Q: What surface does the binder cover on this target, a dihydrofolate reductase from Bacillota?

The target sequence is: MDRKVILYIAMSIDGFIARKNGDVDWLEGDGSDEKADMGYEDFYEDIDTVIMGRTTYEQILTFGEYPYKGSKGYVYTSKDTDNNEDVVFTKEKPEELIDRLKKNDGKNIWVVGGSLIIDEFIKKNLIDEYVISIIPTILGDGIPLFRGNDSQMEFKLDKHEMVNGIVLLYYSKRINNK

The starting binder is: NRRRRLRRRFRRMFRELMRAAREYRELKERGENPRRQRRLKRYVRALMRRMRREFGGSGSGWFQFYFPHLILMMESMD

Folding the sequences together gives this model.
């Protein structure tokens, strides 16, 4: 099966991934319980590559050891930076990186963040699957997941799950509509 | 049950993290109490490290659900 570029992220009913001021207190919506790991464990088992911006990478390191060991990491930066055991620093255009990665067999590719890297991959139509958790909250304003692309995109719903009032939507891209 | 206790502890620490971040931001917006601002920022970072240590091991999917969003919050505090 071909490798997929996947976005895995939560958003409010009205499409925001954080408040304008960056607060994410709303992620504890009314879901009472329980259990689930929000589908992450099954999702990540099929990931062997992660992509993120430099700011995201640096923030991750302020909180402890790099969390994505076992996967190849690509970190976008304009600075010349030596690779290390965890990540390759890159200036490649996203479409070129993805094309190169998809030429080989492997598992899936997760675009971790931040919001600007995600926006670029969405606008370039590089995301093959959207795994979106809808938190049962309307924020009214915030940092949007979808920032007003010019082109319409269509999806096929592959699966949905509901956990404590949170709905997980698994969308894949339809075949090209040209 | 151990998993349930860890999750309850996570939620308690998450709420404390949110409370501390909010207080820091309110003080910063008002230009008040720079000494407490610095303490709160250090405290928030210490809580994040502790949460990573306690909950962020491999297979801790529920922490990873929150993690990209927590990174966004921390960026807002700089």
């Amino acid at each position: 099966m071909d490798r997929k570029v996947i976005l895995y992220i939560a958003m409010s009913i009205d499409g925001f991934i954080a408040r304008k001021n960056g607060d994410v207190d709303w992620l504890e919506g009314d879901g009472s319980d329980e259990k689930a790991d929000m589908g992450y464990e099954d999702f990540y088992e099929d990931i062997d590559t992660v992509i993120m911006g430099r700011t995201t990478y640096e923030q991750i390191l302020t909180f402890g050891e790099y969390p994505y060991k076992g996967s190849k990491g690509y970190v976008y930066t304009s600075k010349d930076t030596d690779n290390n055991e965890d990540v390759v620093f890159t200036k490649e255009k996203p479409e070129e990186l993805i094309d190169r990665l998809k030429k080989n067999d492997g598992k899936n590719i997760w675009v971790v963040g931040g919001s600007l890297i995600i926006d670029e991959f969405i606008k370039k139509n590089l995301i093959d699957e959207y795994v979106i958790s809808i938190i049962p909250t309307i924020l009214g304003d915030g940092i949007p997941l979808f920032r007003g692309n010019d082109s319409q995109m269509e999806f096929k719903l592959d699966k949905h799950e509901m956990v404590n009032g949170i709905v997980l939507l698994y969308y894949s891209k339809r075949i090209n509509n040209k | 049950n151990r998993r349930r206790r860890l999750r309850r502890r996570f939620r308690r620490m998450f709420r404390e993290l949110m409370r501390a971040a909010r207080e820091y931001r309110e003080l910063k917006e008002r230009g008040e109490n720079p000494r407490r601002q610095r303490r709160l920022k250090r405290y928030v970072r210490a809580l994040m490290r502790r949460m990573r240590r306690e909950f962020g091991g491999s297979g801790s999917g529920w922490f990873q659900f929150y993690f990209p969003h927590l990174i966004l919050m921390m960026e807002s505090m700089d």

A: It covers a pocket lined by strands, loops and helices. The binder's third helix occupies the pocket, its first follows an acidic loop, and its second lies against target Phe63. All structures and binding effects here are computed, not measured. Each design is compared with the template, the best design so far.

Q: What do the binder mutations Phe14His, Gly61Pro and Leu72Val do?

A: Predicted affinity falls sharply. In the first helix, position 14 shifts from target Glu28 to Val24, and binder Arg15 loses its salt bridge to Glu28. In the third, Pro61 meets target Asp37 and Glu41, while the shorter Val72 hardly reaches target Ile17, where leucine rested. Lost hydrophobic contact may contribute, but no mutation is isolated.

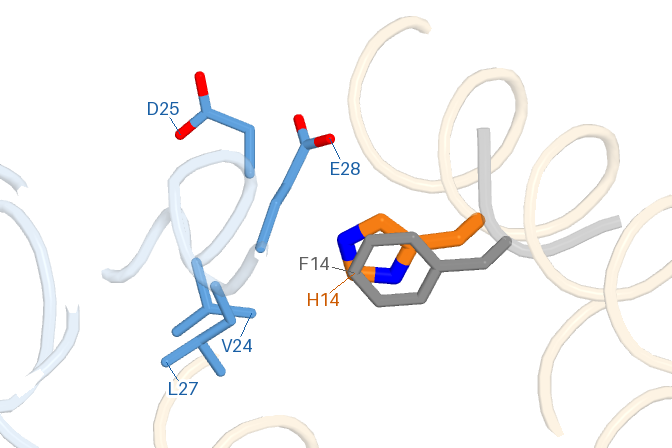
Phe14His near target Val24 and Glu28, with the old side chain gray, the new one orange and target residues blue. These views use one predicted model apiece and draw its polar contacts as dashes; some don't hold up in repeat predictions, and the text doesn't count them.

Q: And Phe14Gln with Phe67Glu?

A: The pair is predicted to weaken binding greatly. Gln14 trades contact with target Glu28 for a hydrogen bond to the Val24 backbone. In the third helix, Glu67 gives up the ring's contact with target Ile60 and only grazes Phe63, Pro67 and Tyr68. A charge is probably costly in such nonpolar surroundings.

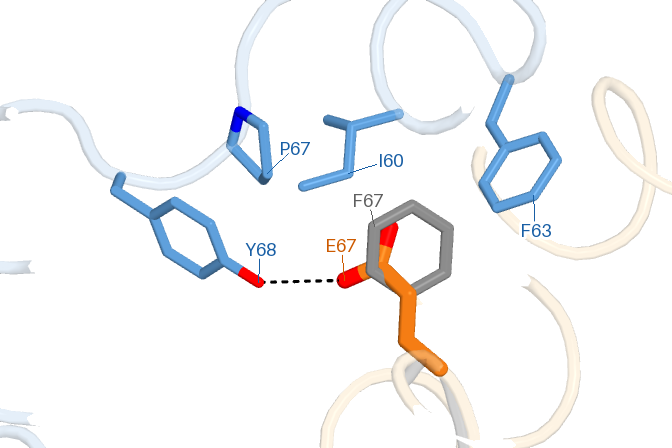
Phe67Glu with target Ile60, Phe63, Pro67 and Tyr68.

Q: What about Arg52Phe and His69Gln?

A: Predicted affinity holds steady, and the template stays. Phe52, in the second helix, lies along target Phe63 and Pro67 but loses arginine's hydrogen bond to the Glu65 backbone. In the pocket, Gln69 makes less contact than histidine yet keeps its hydrogen bonds to the target's Ala10 and Ile17 backbone. Glutamine's amide can plausibly stand in for the ring nitrogens.

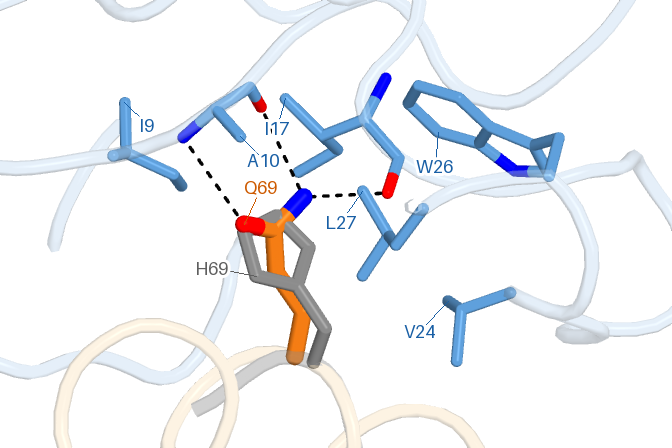
His69Gln with target Ile9, Ala10, Ile17, Val24 and Leu27.

Q: How do Phe14Tyr, Arg52Gln and Phe67Met fare?

A: The calculation is indifferent to them, so none is kept. Tyr14 leaves target Glu28 and hydrogen-bonds to the Val24 backbone. Gln52 largely lets go of target Phe63, Glu65 and Pro67, suggesting that arginine's contacts there are dispensable. Met67 moves from target Ile60 to Phe63, still pairing nonpolar surfaces.

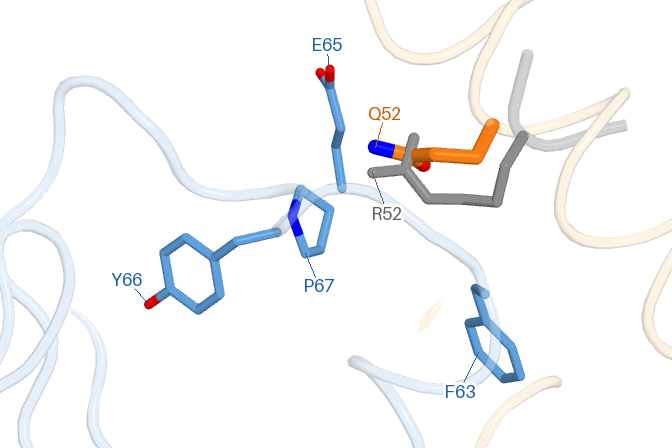
Arg52Gln with target Phe63, Glu65 and Pro67.

Q: What happens with Arg25Tyr, Gly61Phe and Tyr66Trp?

A: Predicted affinity falls. Tyr25, in the first helix, still touches target Asn21 and Asp23 but loses the backbone hydrogen bond to the former and the salt bridge to the latter. Phe61 meets target Asp37, and Trp66 extends beyond Leu27 to Glu28, Ile135 and Ile166. The added bulk may not repay the lost polar bonds, and binder His69 also slips off target Val24.

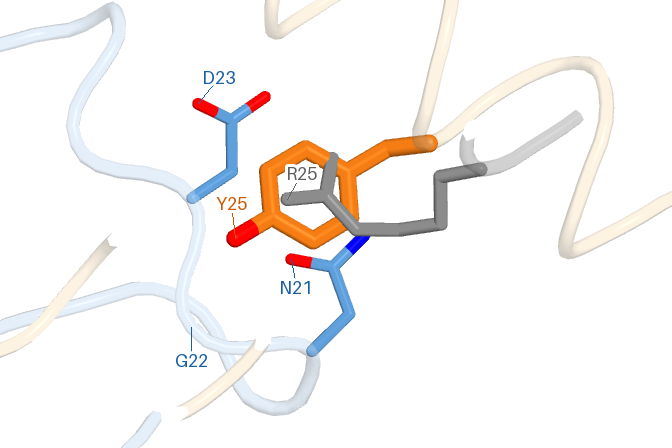
Arg25Tyr with target Asn21, Gly22 and Asp23.

Q: And Arg49Phe with Pro68Ile?

A: Predicted binding is essentially unchanged, leaving the template in place. Phe49, in the second helix, keeps contact with target Phe63 and adds Gly64, but drops the hydrogen bond to the Thr62 backbone. Ile68 reaches target Tyr8 and Trp110 in the pocket, where proline made only faint contact. Gains and losses may cancel.

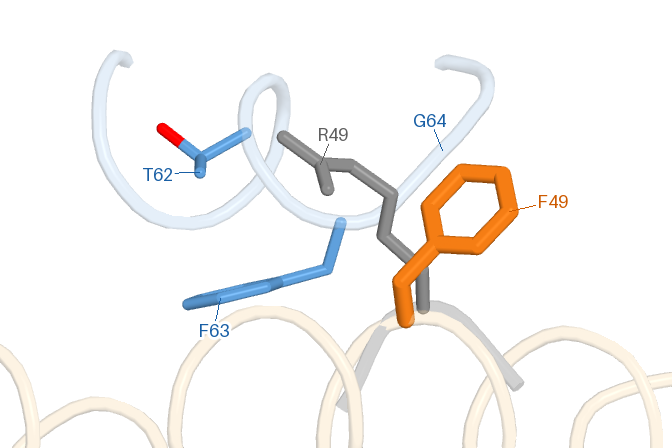
Arg49Phe with target Thr62, Phe63 and Gly64.

Q: What do Arg7Asp, Ile71Leu and Met74Lys do?

A: They are disfavored by the calculation. Asp7 loses arginine's hydrogen bonds to the target's Glu34 and Lys35 backbone and brings negative charge to an acidic loop. Leu71 retains target Gln59, Ile60 and Phe63 but not Thr56. Lys74 adds contact with Gln59 while placing a charge by Phe63, where methionine lay. Either new charge could be responsible.

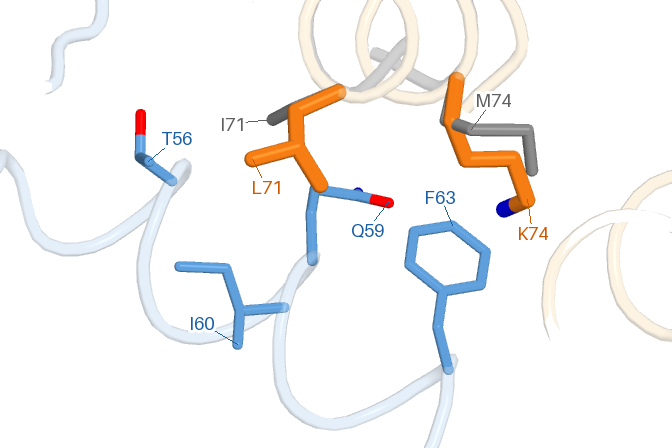
Ile71Leu and Met74Lys with target Thr56, Gln59, Ile60 and Phe63.

Q: What about Arg52Tyr, His69Asp and Leu70Phe?

A: Predicted affinity falls a long way. Tyr52 preserves the hydrogen bond to target Glu65, and Phe70, like leucine, only brushes Val24. Asp69 retains just target Leu27, losing the bonds to Ala10 and Ile17. A short, charged side chain stranded in the pocket is the likeliest cause.

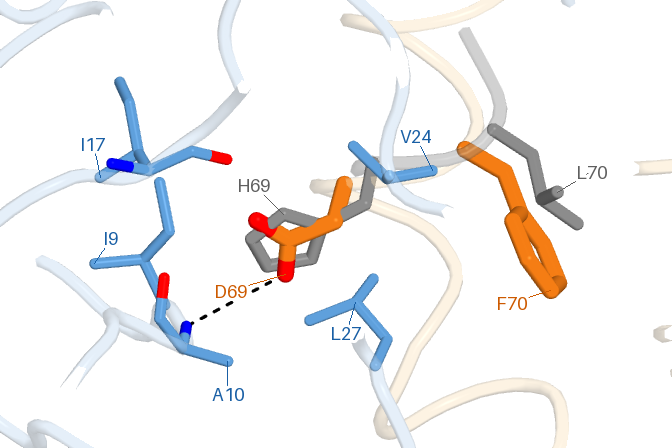
His69Asp and Leu70Phe with target Ala10, Ile17, Val24 and Leu27.

Q: And Arg52Phe with His69Thr and Leu72Phe?

A: This design is strongly disfavored by the calculation. Phe52 again covers target Phe63 and Pro67, and it was tolerated earlier, so suspicion falls on the others. Thr69 touches target Val24 and Leu27 but seems too short to bond with Ala10 and Ile17. Phe72 leaves target Ile17 for Ser115.

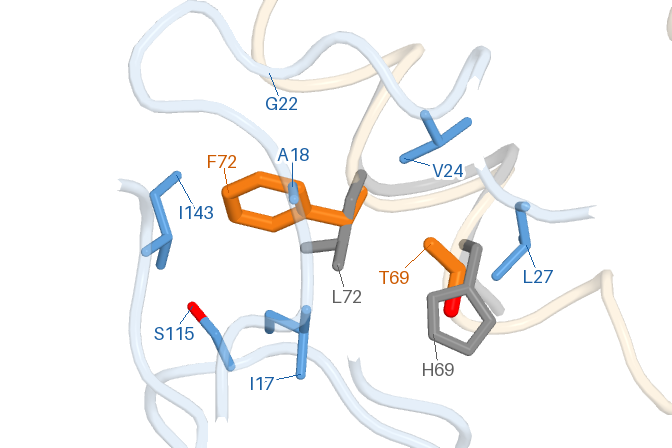
His69Thr and Leu72Phe with target Ile17, Val24, Leu27 and Ser115.

Q: How do Arg22Leu, Leu72Gln and Glu75Ala fare?

A: Predicted affinity falls steeply, and the binder's placement is too uncertain to describe new contacts. In the template, Arg22 forms a salt bridge with target Asp25, Leu72 rests on Ile17, and Glu75 lies against Thr55 and Gln59. Removing a charge pair, making a nonpolar contact polar and shortening a side chain could each hurt.

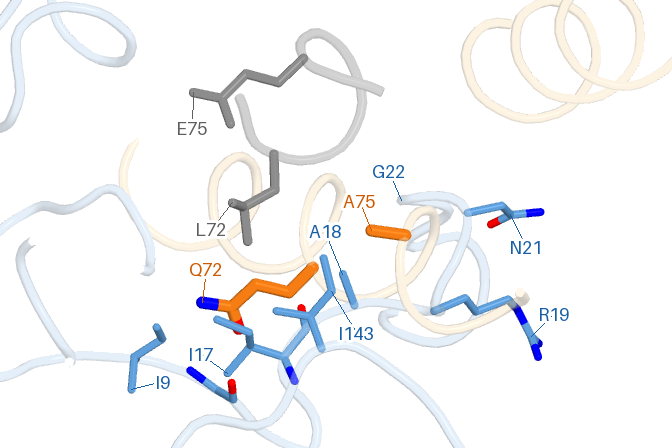
Leu72Gln and Glu75Ala laid onto the template's pose, with target Ile17, Ala18, Asn21 and Gly22.

Q: What do Ser60His and Ser76Thr do?

A: They are predicted to strengthen binding, and both enter the template. His60, in the loop before the third helix, skims target Glu41, where serine had no stable contact. Thr76 keeps the hydrogen bond to the target's Asn21 backbone and adds contact with Gly22, plausibly through its extra methyl group. Neither is tested alone.

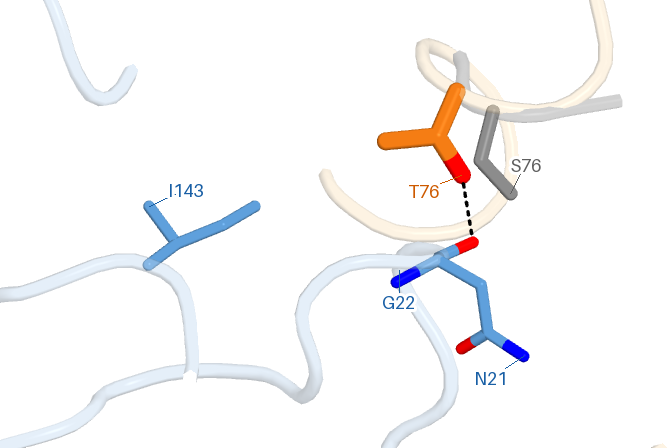
Ser76Thr with target Asn21, Gly22 and Ile143.

Q: On that template, what about Arg7Glu, Arg49His and Phe67Arg?

A: The combination is predicted to weaken binding. Arg7 is only loosely engaged in this template, and Glu7 remains so, near target Asp33 and Glu34, which may repel it. His49 keeps contact with target Phe63. Arg67 leaves target Ile60 for Pro67, again putting a charge at a nonpolar site.

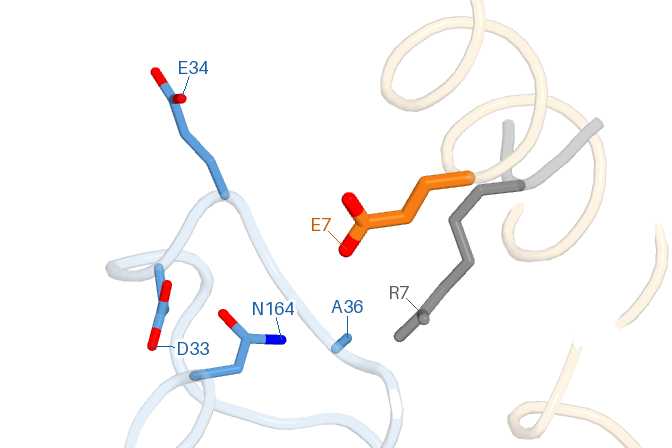
Arg7Glu with target Asp33, Glu34, Ala36 and Asn164.

Q: And Arg25Met, Arg49Trp and Arg52Phe?

A: The calculation disfavors them heavily. Met25 stays beside target Asn21 and Asp23 without arginine's hydrogen bond or salt bridge. Trp49 still touches target Phe63, and Phe52 spreads from Phe63 to Pro67 but loses the Glu65 hydrogen bond. The loss at position 25 echoes Arg25Tyr, though removing so much positive charge against an acidic target may also matter.

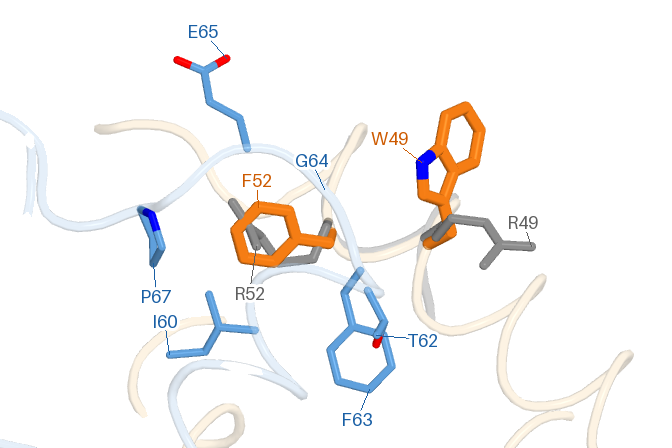
Arg52Phe and Arg49Trp with target Thr62, Phe63, Glu65 and Pro67.

Q: What happens with Arg52Met, Phe65Ile and Leu72Met?

A: Predicted affinity drops. Met52 releases target Phe63 and Glu65. In the pocket, Ile65 keeps target Met38 and gains Tyr8, but loses Ala10, Ser133 and Ile135, so it probably fills the space less well than a ring. Met72 keeps target Ile17 while exchanging Ala18 for Ser115.

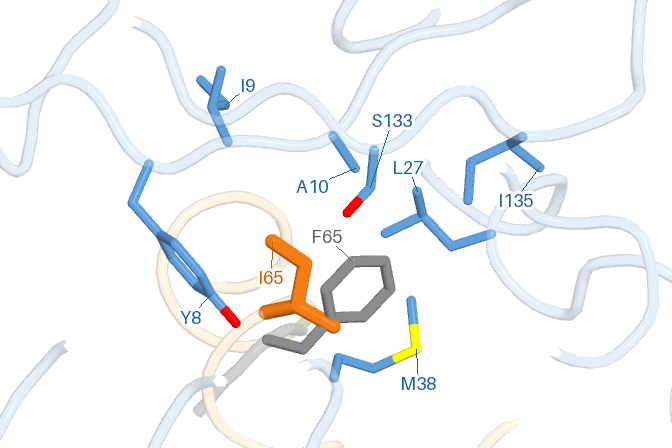
Phe65Ile with target Tyr8, Ala10, Met38, Ser133 and Ile135.

Q: How do Met18His, Gln64His and Phe67Tyr fare?

A: Predicted affinity rises, and all three join the template. His18, in the first helix, keeps methionine's contacts with target Val24 and Asp25, adds Asp23, and hydrogen-bonds to the Val24 and Asp25 backbone. His64 touches target Tyr40 as glutamine did, while Tyr67 sits more loosely by Ile60. The new hydrogen bonds are a plausible, unisolated source of the gain. Binder Arg15 loses its salt bridge to target Glu28 here too, so that bridge appears expendable.

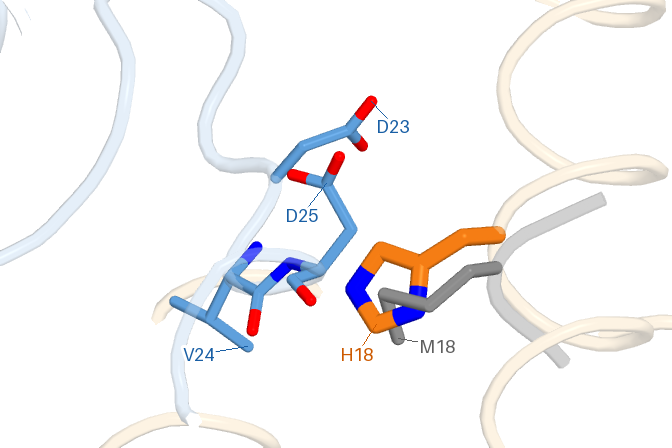
Met18His with target Asp23, Val24 and Asp25.

Q: What do Arg52His and Ile71Leu do from there?

A: Predicted affinity stays about level, and neither is carried forward. His52 preserves contact with target Phe63 and the hydrogen bond to the Glu65 backbone. Leu71 again loses target Thr56 while keeping Gln59, Ile60 and Phe63. Its tolerance here suggests that Arg7Asp or Met74Lys explains the earlier predicted loss.

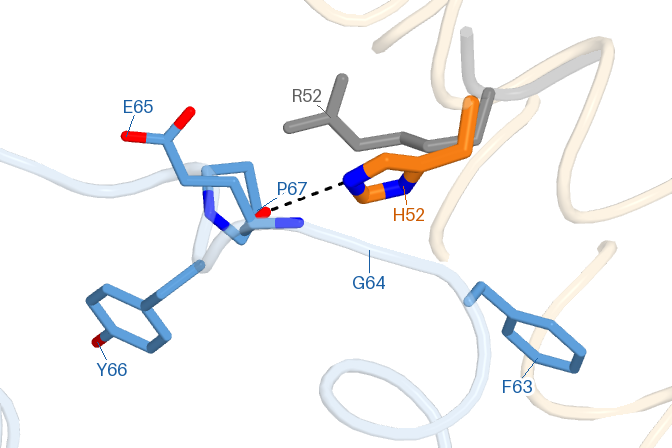
Arg52His with target Phe63, Gly64 and Glu65.

Q: And Phe14Tyr, Phe65Trp and Tyr67Phe?

A: The calculation shows no clear preference, so the template stands. Tyr14 adds a hydrogen bond to the target's Val24 backbone. Trp65 keeps phenylalanine's contacts, reaches target Tyr8, Leu27 and Ile166, and hydrogen-bonds to Ser133. Phe67 settles against target Ile60 and Phe63. Binder Arg45, Gly61 and Pro68 lose contacts, perhaps offsetting these additions.

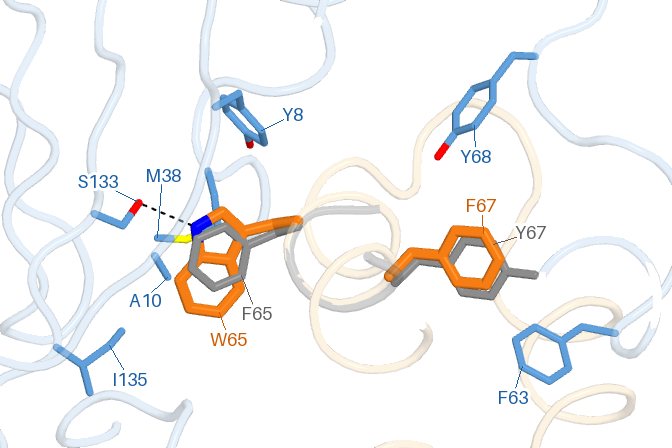
Phe65Trp and Tyr67Phe with target Tyr8, Met38, Phe63, Ser133 and Ile135.

Q: Which design is best overall?

A: The one carrying Met18His, Ser60His, Gln64His, Phe67Tyr and Ser76Thr, which has a confidently modelled interface and is predicted to bind more strongly than the start.

Its sequence is: NRRRRLRRRFRRMFRELHRAAREYRELKERGENPRRQRRLKRYVRALMRRMRREFGGSGHGWFHFYYPHLILMMETMD

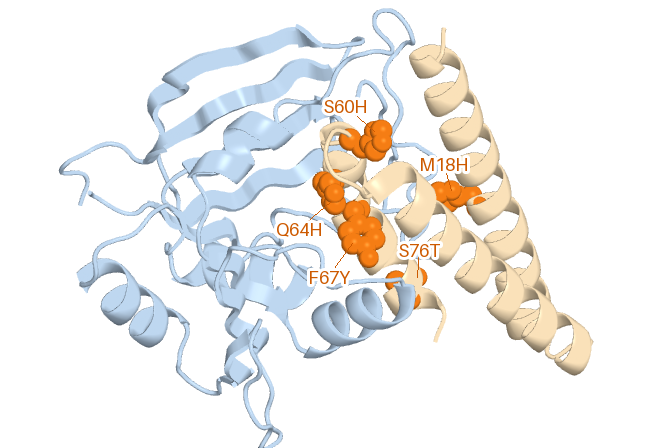
The final complex, with the target pale blue, the binder pale orange and the mutated side chains as orange spheres.

Q: What does this target want from a binder?

A: The predictions favor a third helix that fits the pocket, although the grouped mutations make each position's role an inference. Binder position 69 should hydrogen-bond to the target's Ala10 and Ile17 backbone, as histidine and glutamine do. Position 65 suits an aromatic ring by target Met38 and Ile135, position 71 isoleucine or leucine by Ile60 and Phe63, and position 72 leucine by Ile17. Position 67 suits a sizable uncharged side chain.

Along the target loop from Asn21 to Asp25, the predictions favor binder His18 and Thr76 for backbone hydrogen bonds, Arg22 and Arg25 for salt bridges, and phenylalanine or tyrosine at 14. Position 52 is comparatively forgiving. They argue against acids at 7, charges at 67, short side chains at 69, replacing Leu72, and trading Arg25's polar bonds for bulk.